# Mutating a minibinder against the HscB homolog of Bordetella parapertussis

A methionine on a target helix sits at the heart of this site, with a leucine, a proline and a loop to one side and charged residues to the other. The target is the co-chaperone protein HscB homolog from Bordetella parapertussis, and the binder is a helical miniprotein of 68 residues.

Target sequence: MAADDHFSLFGLPARFALDPVQLEQAWRAVAARVHPDRYATASAAERRVAMQWAARANEAYRQLRDPMLRARYLCEQAGVDLQTESNTAMDPAFLMQQMEWREMLDDARRDPAAFAALRAELEQARLRMQQTLSELIDERGDYQQAGTKVREWMFVEKLAQELSAAQPMQ

Starting binder: DDDEDDDLDELVQSLARLARENPGDPRFLELLRRAYRYFRRQGGGRRRRSRIRELQELIDEAEAAQAQ

Predicted structure:
């Protein structure tokens, strides 16, 4: 009853590019198959298995609907260990960019215009990273470089989280 | 709090590694100086003072390498 991976659970190809509507429809179809109405006369063991499948499908949906988590999943499925030497894998240009963003974050804590500018820059970074990951994963199959990009994206998300926490008063 | 300090320590570790692997490269000397100025502006704290000391040592090493 267990699927081999998140994509096969939903009958989708293992690609970074993914239609969110198609993913949601596939998730709903799985949810319908494990709906309690289908198990009204089932044994307690059968209902427990159906509940485990529902939880598995919800977790898979959560990981695939977020583009960064989806890319991370694809890299891990290809054997790339994102935990190893993450701070030593950063490209020098990205480290320079990260220092620039941390300087902007310092300003953003007291200046709403700086806050808005940094938020916009981080959103632009997310869009560029998605474009790069689509090429690396779906066109080139370069999961090593994709793993590097995912680690960089994780830093962008940490910085976005710090920015949200630093939101200036009114 | 500890998560933010962990991220900053990780950043300094990344800078240190790049500088050690590329002695004399002016790009990384400039990056070290930017990081040093950044942490000096953030004020005190034991972990921040430790980062500042490490960065100063790396800057001194990188400046010596460029002088050769």
């Amino acid at each position: 009853m267990a699927a081999d991976d998140h994509f096969s659970l939903f009958g989708l190809p293992a690609r970074f590019a993914l239609d969110p509507v198609q993913l949601e429809q596939a998730w709903r179809a799985v949810a319908a198959r494990v709906h309690p109405d289908r198990y009204a006369t089932a044994s307690a063991a059968e209902r427990r298995v159906a509940m485990q499948w529902a939880a598995r499908a919800n977790e898979a949906y959560r990981q695939l609907r977020d583009p960064m988590l989806r890319a991370r999943y694809l890299c891990e499925q290809a054997g790339v260990d994102l935990q190893t030497e993450s701070n030593t894998a950063m490209d020098p240009a990205f480290l320079m960019q990260q220092m620039e963003w941390r300087e902007m974050l310092d300003d953003a804590r007291r200046d709403p215009a700086a806050f808005a500018a940094l938020r916009a820059e981080l959103e632009q970074a997310r869009l560029r990273m998605q474009q790069t990951l689509s090429e690396l994963i779906d066109e080139r199959g370069d999961y090593q470089q994709a793993g590097t990009k995912v680690r960089e994206w994780m830093f962008v998300e940490k910085l976005a989280q710090e920015l949200s926490a630093a939101q200036p008063m009114q | 709090d500890d998560d933010e300090d962990d991220d900053l320590d990780e950043l300094v570790q990344s800078l240190a590694r790049l500088a050690r692997e590329n002695p004399g490269d002016p790009r990384f000397l400039e990056l070290l100086r930017r990081a040093y100025r950044y942490f000096r502006r953030q004020g005190g704290g034991r972990r921040r003072r430790s980062r500042i000391r490490e960065l100063q040592e790396l800057i001194d090493e990188a400046e010596a390498a460029q002088a050769q």

All structures and outcomes here are a structural model's predictions, plausible but untested. Each variant is made from the best design so far, called the parent, and compared with it.

## Leu8 to Asp and Ser14 to Trp

On the binder's first helix, Leu8 rests against the target's Arg102 and Ser14 against its Leu95. What do an acid and a large ring do here?

Result: Predicted binding is about the same, and the parent stays. Asp8 forms a salt bridge with Arg102, while Trp14 spreads over the target's Asn87, Ala89, Met90, Leu95 and Arg151. Binder Asp7 loses its salt bridge to target Lys158, so gains and losses may cancel.

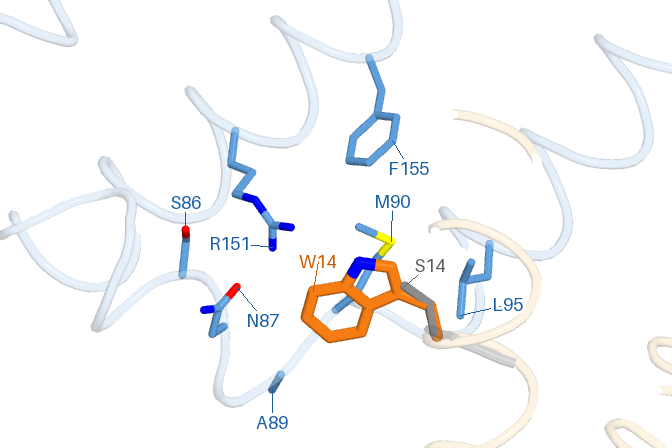
Ser14 to Trp near target Met90, Leu95 and Arg151, with the old side chain gray, the new one orange and target residues blue. In every panel, a dashed line is a polar contact in that particular model; the text goes by what most predictions agree on, which may be fewer bonds.

## Leu18 to His and Gln42 to His

Binder Leu18 touches the target's Pro92 and Leu95, and Gln42, in a binder loop, hydrogen-bonds to target Asp106. How does histidine fare at both positions?

Result: The variant ranks higher and becomes the parent. His18 lies against the target's Ala89 and Pro92 and hydrogen-bonds to its Met90 backbone. His42 keeps the bond to Asp106 and also packs against it. A ring that can both pack and hydrogen-bond probably suits these spots, though neither mutation is tested alone.

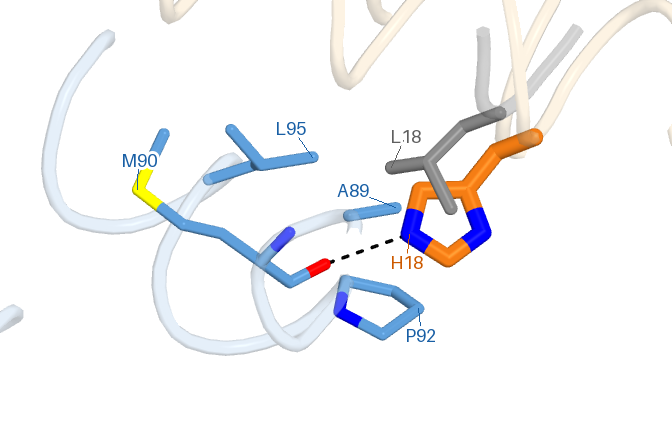
Leu18 to His beside target Ala89, Met90, Pro92 and Leu95.

## Asp6 to Glu and Ser14 to Glu

Binder Asp6 has no steady target contact. Ser14 now sits among the target's Ala89, Met90 and Leu95, hydrogen-bonded to the Met90 backbone. What if both become glutamate?

Result: Predicted binding is weaker, and the pair is dropped. Glu6 makes no steady contact, while Glu14 keeps the backbone bond and adds a salt bridge to target Arg151. Binder Asp7 and Glu10 lose contact with target Phe155, which suggests an unfavorable shift of the first helix.

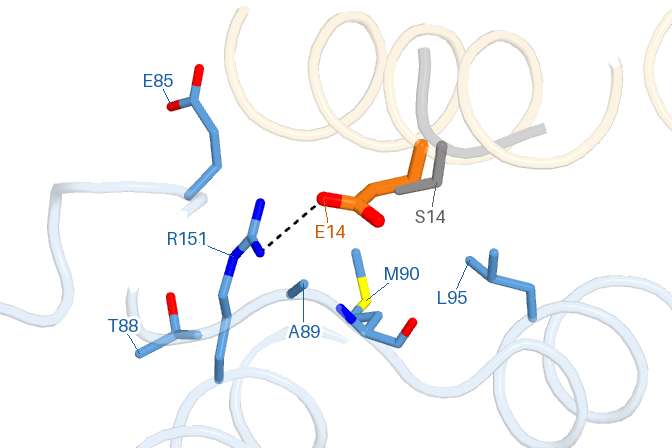
Ser14 to Glu with target Met90, Leu95 and Arg151.

## Ser14 to Met and Arg34 to Asn

Binder Ser14 bonds to the target's Met90 backbone, and Arg34, on the binder's second helix, forms salt bridges with target Glu100 and Glu103. What follows from methionine and asparagine in their places?

Result: This variant is predicted to bind far worse and is discarded. Met14 touches the target's Met90, Leu95 and Phe155 without the hydrogen bond, and Asn34 only grazes its Met96. Losing the charge pairing is a likely cause, although the lost bond may contribute.

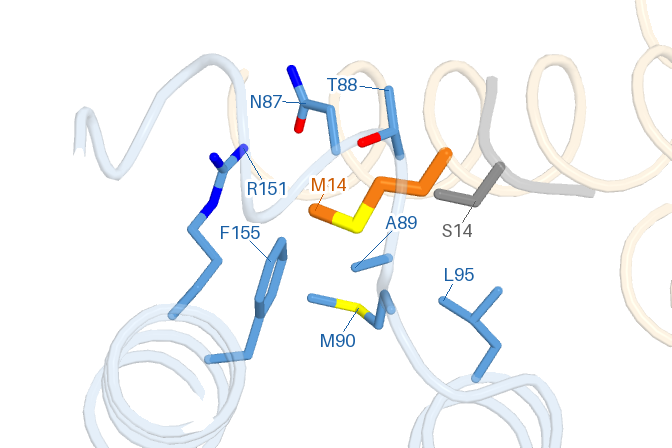
Ser14 to Met with target Met90, Leu95 and Phe155.

## Leu11 to Tyr and Ser14 to Asp

Binder Leu11 contacts the target's Met90, Gln98 and Phe155, a turn away from where Ser14 meets Ala89, Met90 and Leu95. How do tyrosine and aspartate compare?

Result: Predicted binding is stronger, and both mutations are kept. Tyr11 lies along the target's Leu95, Gln98 and Met99 and hydrogen-bonds to the Leu95 backbone. Asp14 touches target Ala89 and Leu95 and pairs with Arg151. Binder Arg34 and Phe39 also come to rest on Met99, so fuller coverage of that methionine may explain the gain.

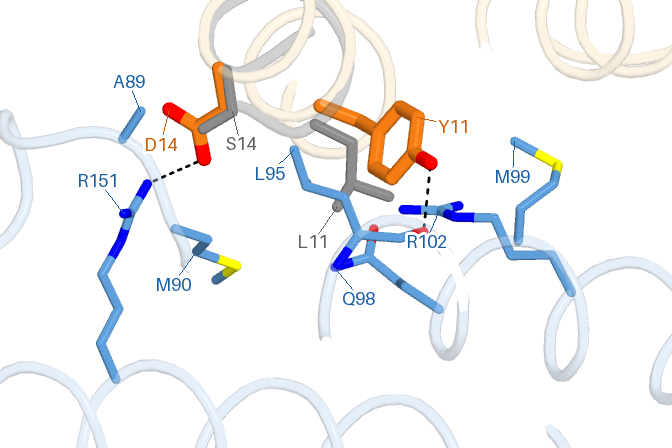
Leu11 to Tyr and Ser14 to Asp with target Leu95, Gln98, Met99 and Arg151.

## Gln13 to Arg and Gln66 to Ala

Neither Gln13, on the binder's first helix, nor Gln66, on its third, steadily touches the target. What happens when they become arginine and alanine?

Result: The design is predicted to bind better and takes over as parent. Arg13 hydrogen-bonds to the backbone of target Ser86, though it also nears the like-charged Arg151. Ala66 has no steady contact. The new bond may help, but the contacts explain this gain only in part.

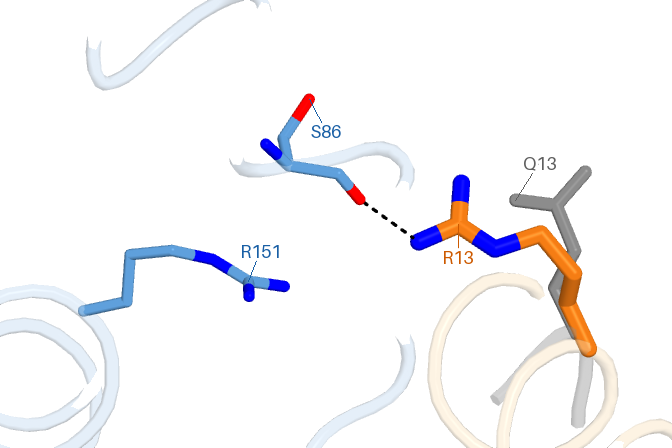
Gln13 to Arg with target Ser86 and Arg151.

## Asp7 to Trp and Arg41 to Asn

Binder Asp7 forms a salt bridge with target Lys158, close to the like-charged Glu162, and binder Arg41 pairs with target Asp106. What comes of making both neutral?

Result: The ranking hardly moves, so the parent is retained. Trp7 lies on the target's Gln98, Arg102 and Phe155, while Asn41 has no steady partner. The added packing may offset the lost salt bridges.

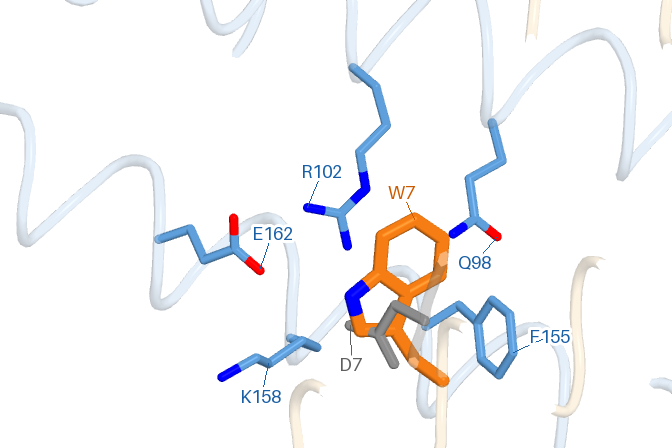
Asp7 to Trp with target Gln98, Arg102, Phe155 and Lys158.

## Phe39 to Val and Ser50 to Ala

Binder Phe39 touches target Met99, while Ser50, on the binder's third helix, has no steady target contact. How do smaller side chains fare?

Result: The variant ranks slightly higher and is carried forward. Neither new residue steadily touches the target. Binder Arg13 loses its bond to target Ser86 but also moves clear of Arg151. The contacts give no clear reason for the small gain.

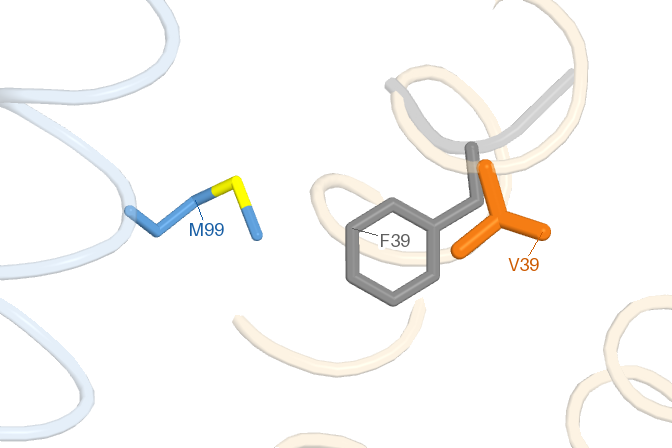
Phe39 to Val with target Met99.

## Tyr11 to Phe and Asp14 to Ser

Binder Tyr11 hydrogen-bonds to the target's Leu95 backbone. Asp14, in this parent, touches target Ala89 and Leu95 and bonds to the Met90 backbone. What if the ring loses its hydroxyl and serine returns?

Result: Predicted binding is essentially unchanged, and the parent stands. Phe11 covers the same target residues as tyrosine, and Ser14 keeps the Met90 bond. This suggests that the ring's packing matters more than its hydroxyl or the charge at position 14.

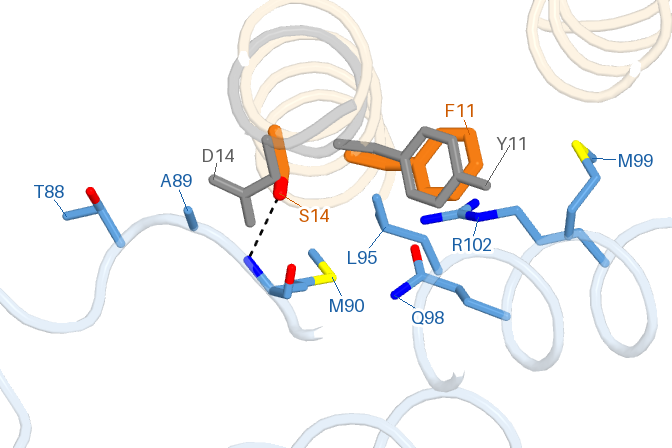
Tyr11 to Phe and Asp14 to Ser with target Met90, Leu95, Gln98 and Met99.

## Arg27 to Leu and Leu31 to Trp

On the binder's second helix, Arg27 leans on target Met96, and Leu31 nestles among target Leu95, Met96 and Met99. What do leucine and tryptophan do here?

Result: The design ranks far lower and is set aside. The model cannot place the binder reliably, so no new contacts can be trusted. Tryptophan may be too bulky for the space Leu31 fills, but the mutation at position 27 could share the blame.

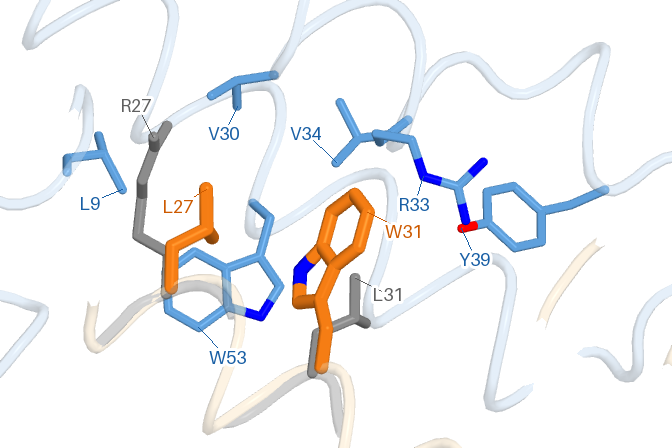
Leu31 to Trp and Arg27 to Leu, with the parent overlaid on the variant and target Val30, Arg33, Tyr39 and Trp53 drawn.

## Asp7 to Glu and Arg41 to Tyr

Binder Asp7 and Arg41 pair with the target's Lys158 and Asp106, respectively. How does the design respond to a longer acid and an aromatic ring?

Result: It is predicted to bind worse, and neither mutation is kept. Glu7 holds the Lys158 salt bridge but approaches target Glu162, and Tyr41 finds no steady contact. The lost bridge to Asp106 and repulsion between the acids could both contribute.

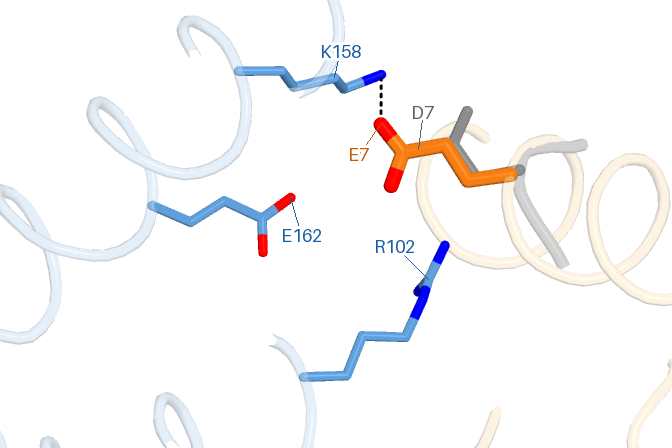
Asp7 to Glu with target Arg102, Lys158 and Glu162.

## Asp7 to Glu and Tyr38 to Asp

Binder Asp7 pairs with target Lys158, and Tyr38 lies across the target's Met99 and Arg102. What if they become glutamate and aspartate?

Result: Predicted binding is weaker, leaving the parent in place. Both new acids form salt bridges with Arg102, but Glu7 sits near target Glu162 and Asp38 near target Asp106. The new bridges probably fail to repay that repulsion and the loss of the ring on Met99.

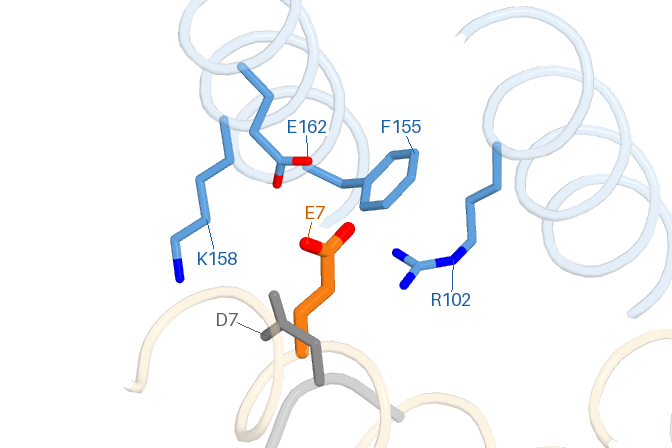
Asp7 to Glu with target Arg102, Phe155, Lys158 and Glu162.

## Phe28 to Met and Arg34 to Asp

Binder Phe28 rests on target Pro92, while Arg34 touches the target's Met99 and pairs with its Glu103. What is the effect of a flexible chain at 28 and an acid at 34?

Result: Predicted binding is far weaker, and the variant is dropped. No dependable binding arrangement emerges. Asp34 would face the target's glutamates, so repulsion is plausible. Both variants that replace Arg34 rank far lower, though each carries a second mutation.

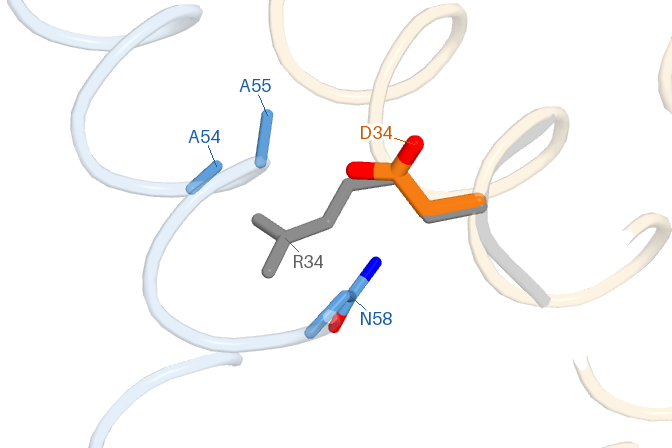
Arg34 to Asp, with the parent overlaid on the variant and target Ala54, Ala55 and Asn58 drawn.

## Asp7 to Trp and Arg41 to Tyr

The parent still has salt bridges from Asp7 to target Lys158 and from Arg41 to target Asp106. What happens with aromatic rings at both positions?

Result: The variant ranks lower and is not kept. Trp7 contacts the target's Arg102, Phe155 and Lys158, while Tyr41 has no steady partner. Binder Asp14, Arg27 and Leu31 lose contact with target Leu95, Met96 and Met99, respectively. This loosened center may explain why Trp7 breaks even alongside Asn41 but not here, although the parents also differ.

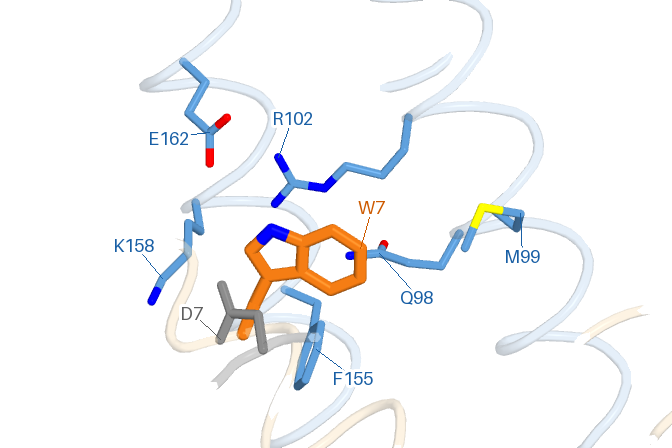
Asp7 to Trp with target Arg102, Phe155 and Lys158.

## What does this target want from a binder?

The best design ranks far higher than the start. It carries Leu11 to Tyr, Gln13 to Arg, Ser14 to Asp, Leu18 to His, Phe39 to Val, Gln42 to His, Ser50 to Ala and Gln66 to Ala.

Final binder: DDDEDDDLDEYVRDLARHARENPGDPRFLELLRRAYRYVRRHGGGRRRRARIRELQELIDEAEAAAAQ

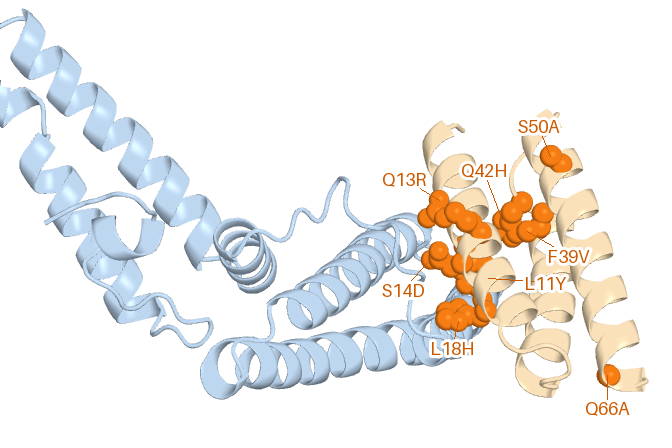
The final complex, with the target pale blue, the binder pale orange and side chains that differ from the start as orange spheres.

The predictions favor covering the target's hydrophobic Pro92, Leu95, Met96 and Met99 with the binder's Phe28, Leu31, Tyr38 and an aromatic ring at position 11. Along the target's loop, they favor hydrogen bonds to the Met90 backbone from binder His18 and a small polar residue at 14, either Asp or Ser.

Around that center, they favor complementary partners: binder Arg34 facing target Glu103, binder Arg41 and His42 facing target Asp106, and binder Asp7 and Glu10 facing target Lys158 and Arg151.

Since mutations come in pairs, warnings about single positions are inferences. The predictions argue most against replacing binder Arg34 or disturbing Arg27 and Leu31 together, and also against glutamate at 7 or 14, aspartate at 38 and tyrosine at 41. An added salt bridge does not ensure stronger predicted binding when packing is lost elsewhere.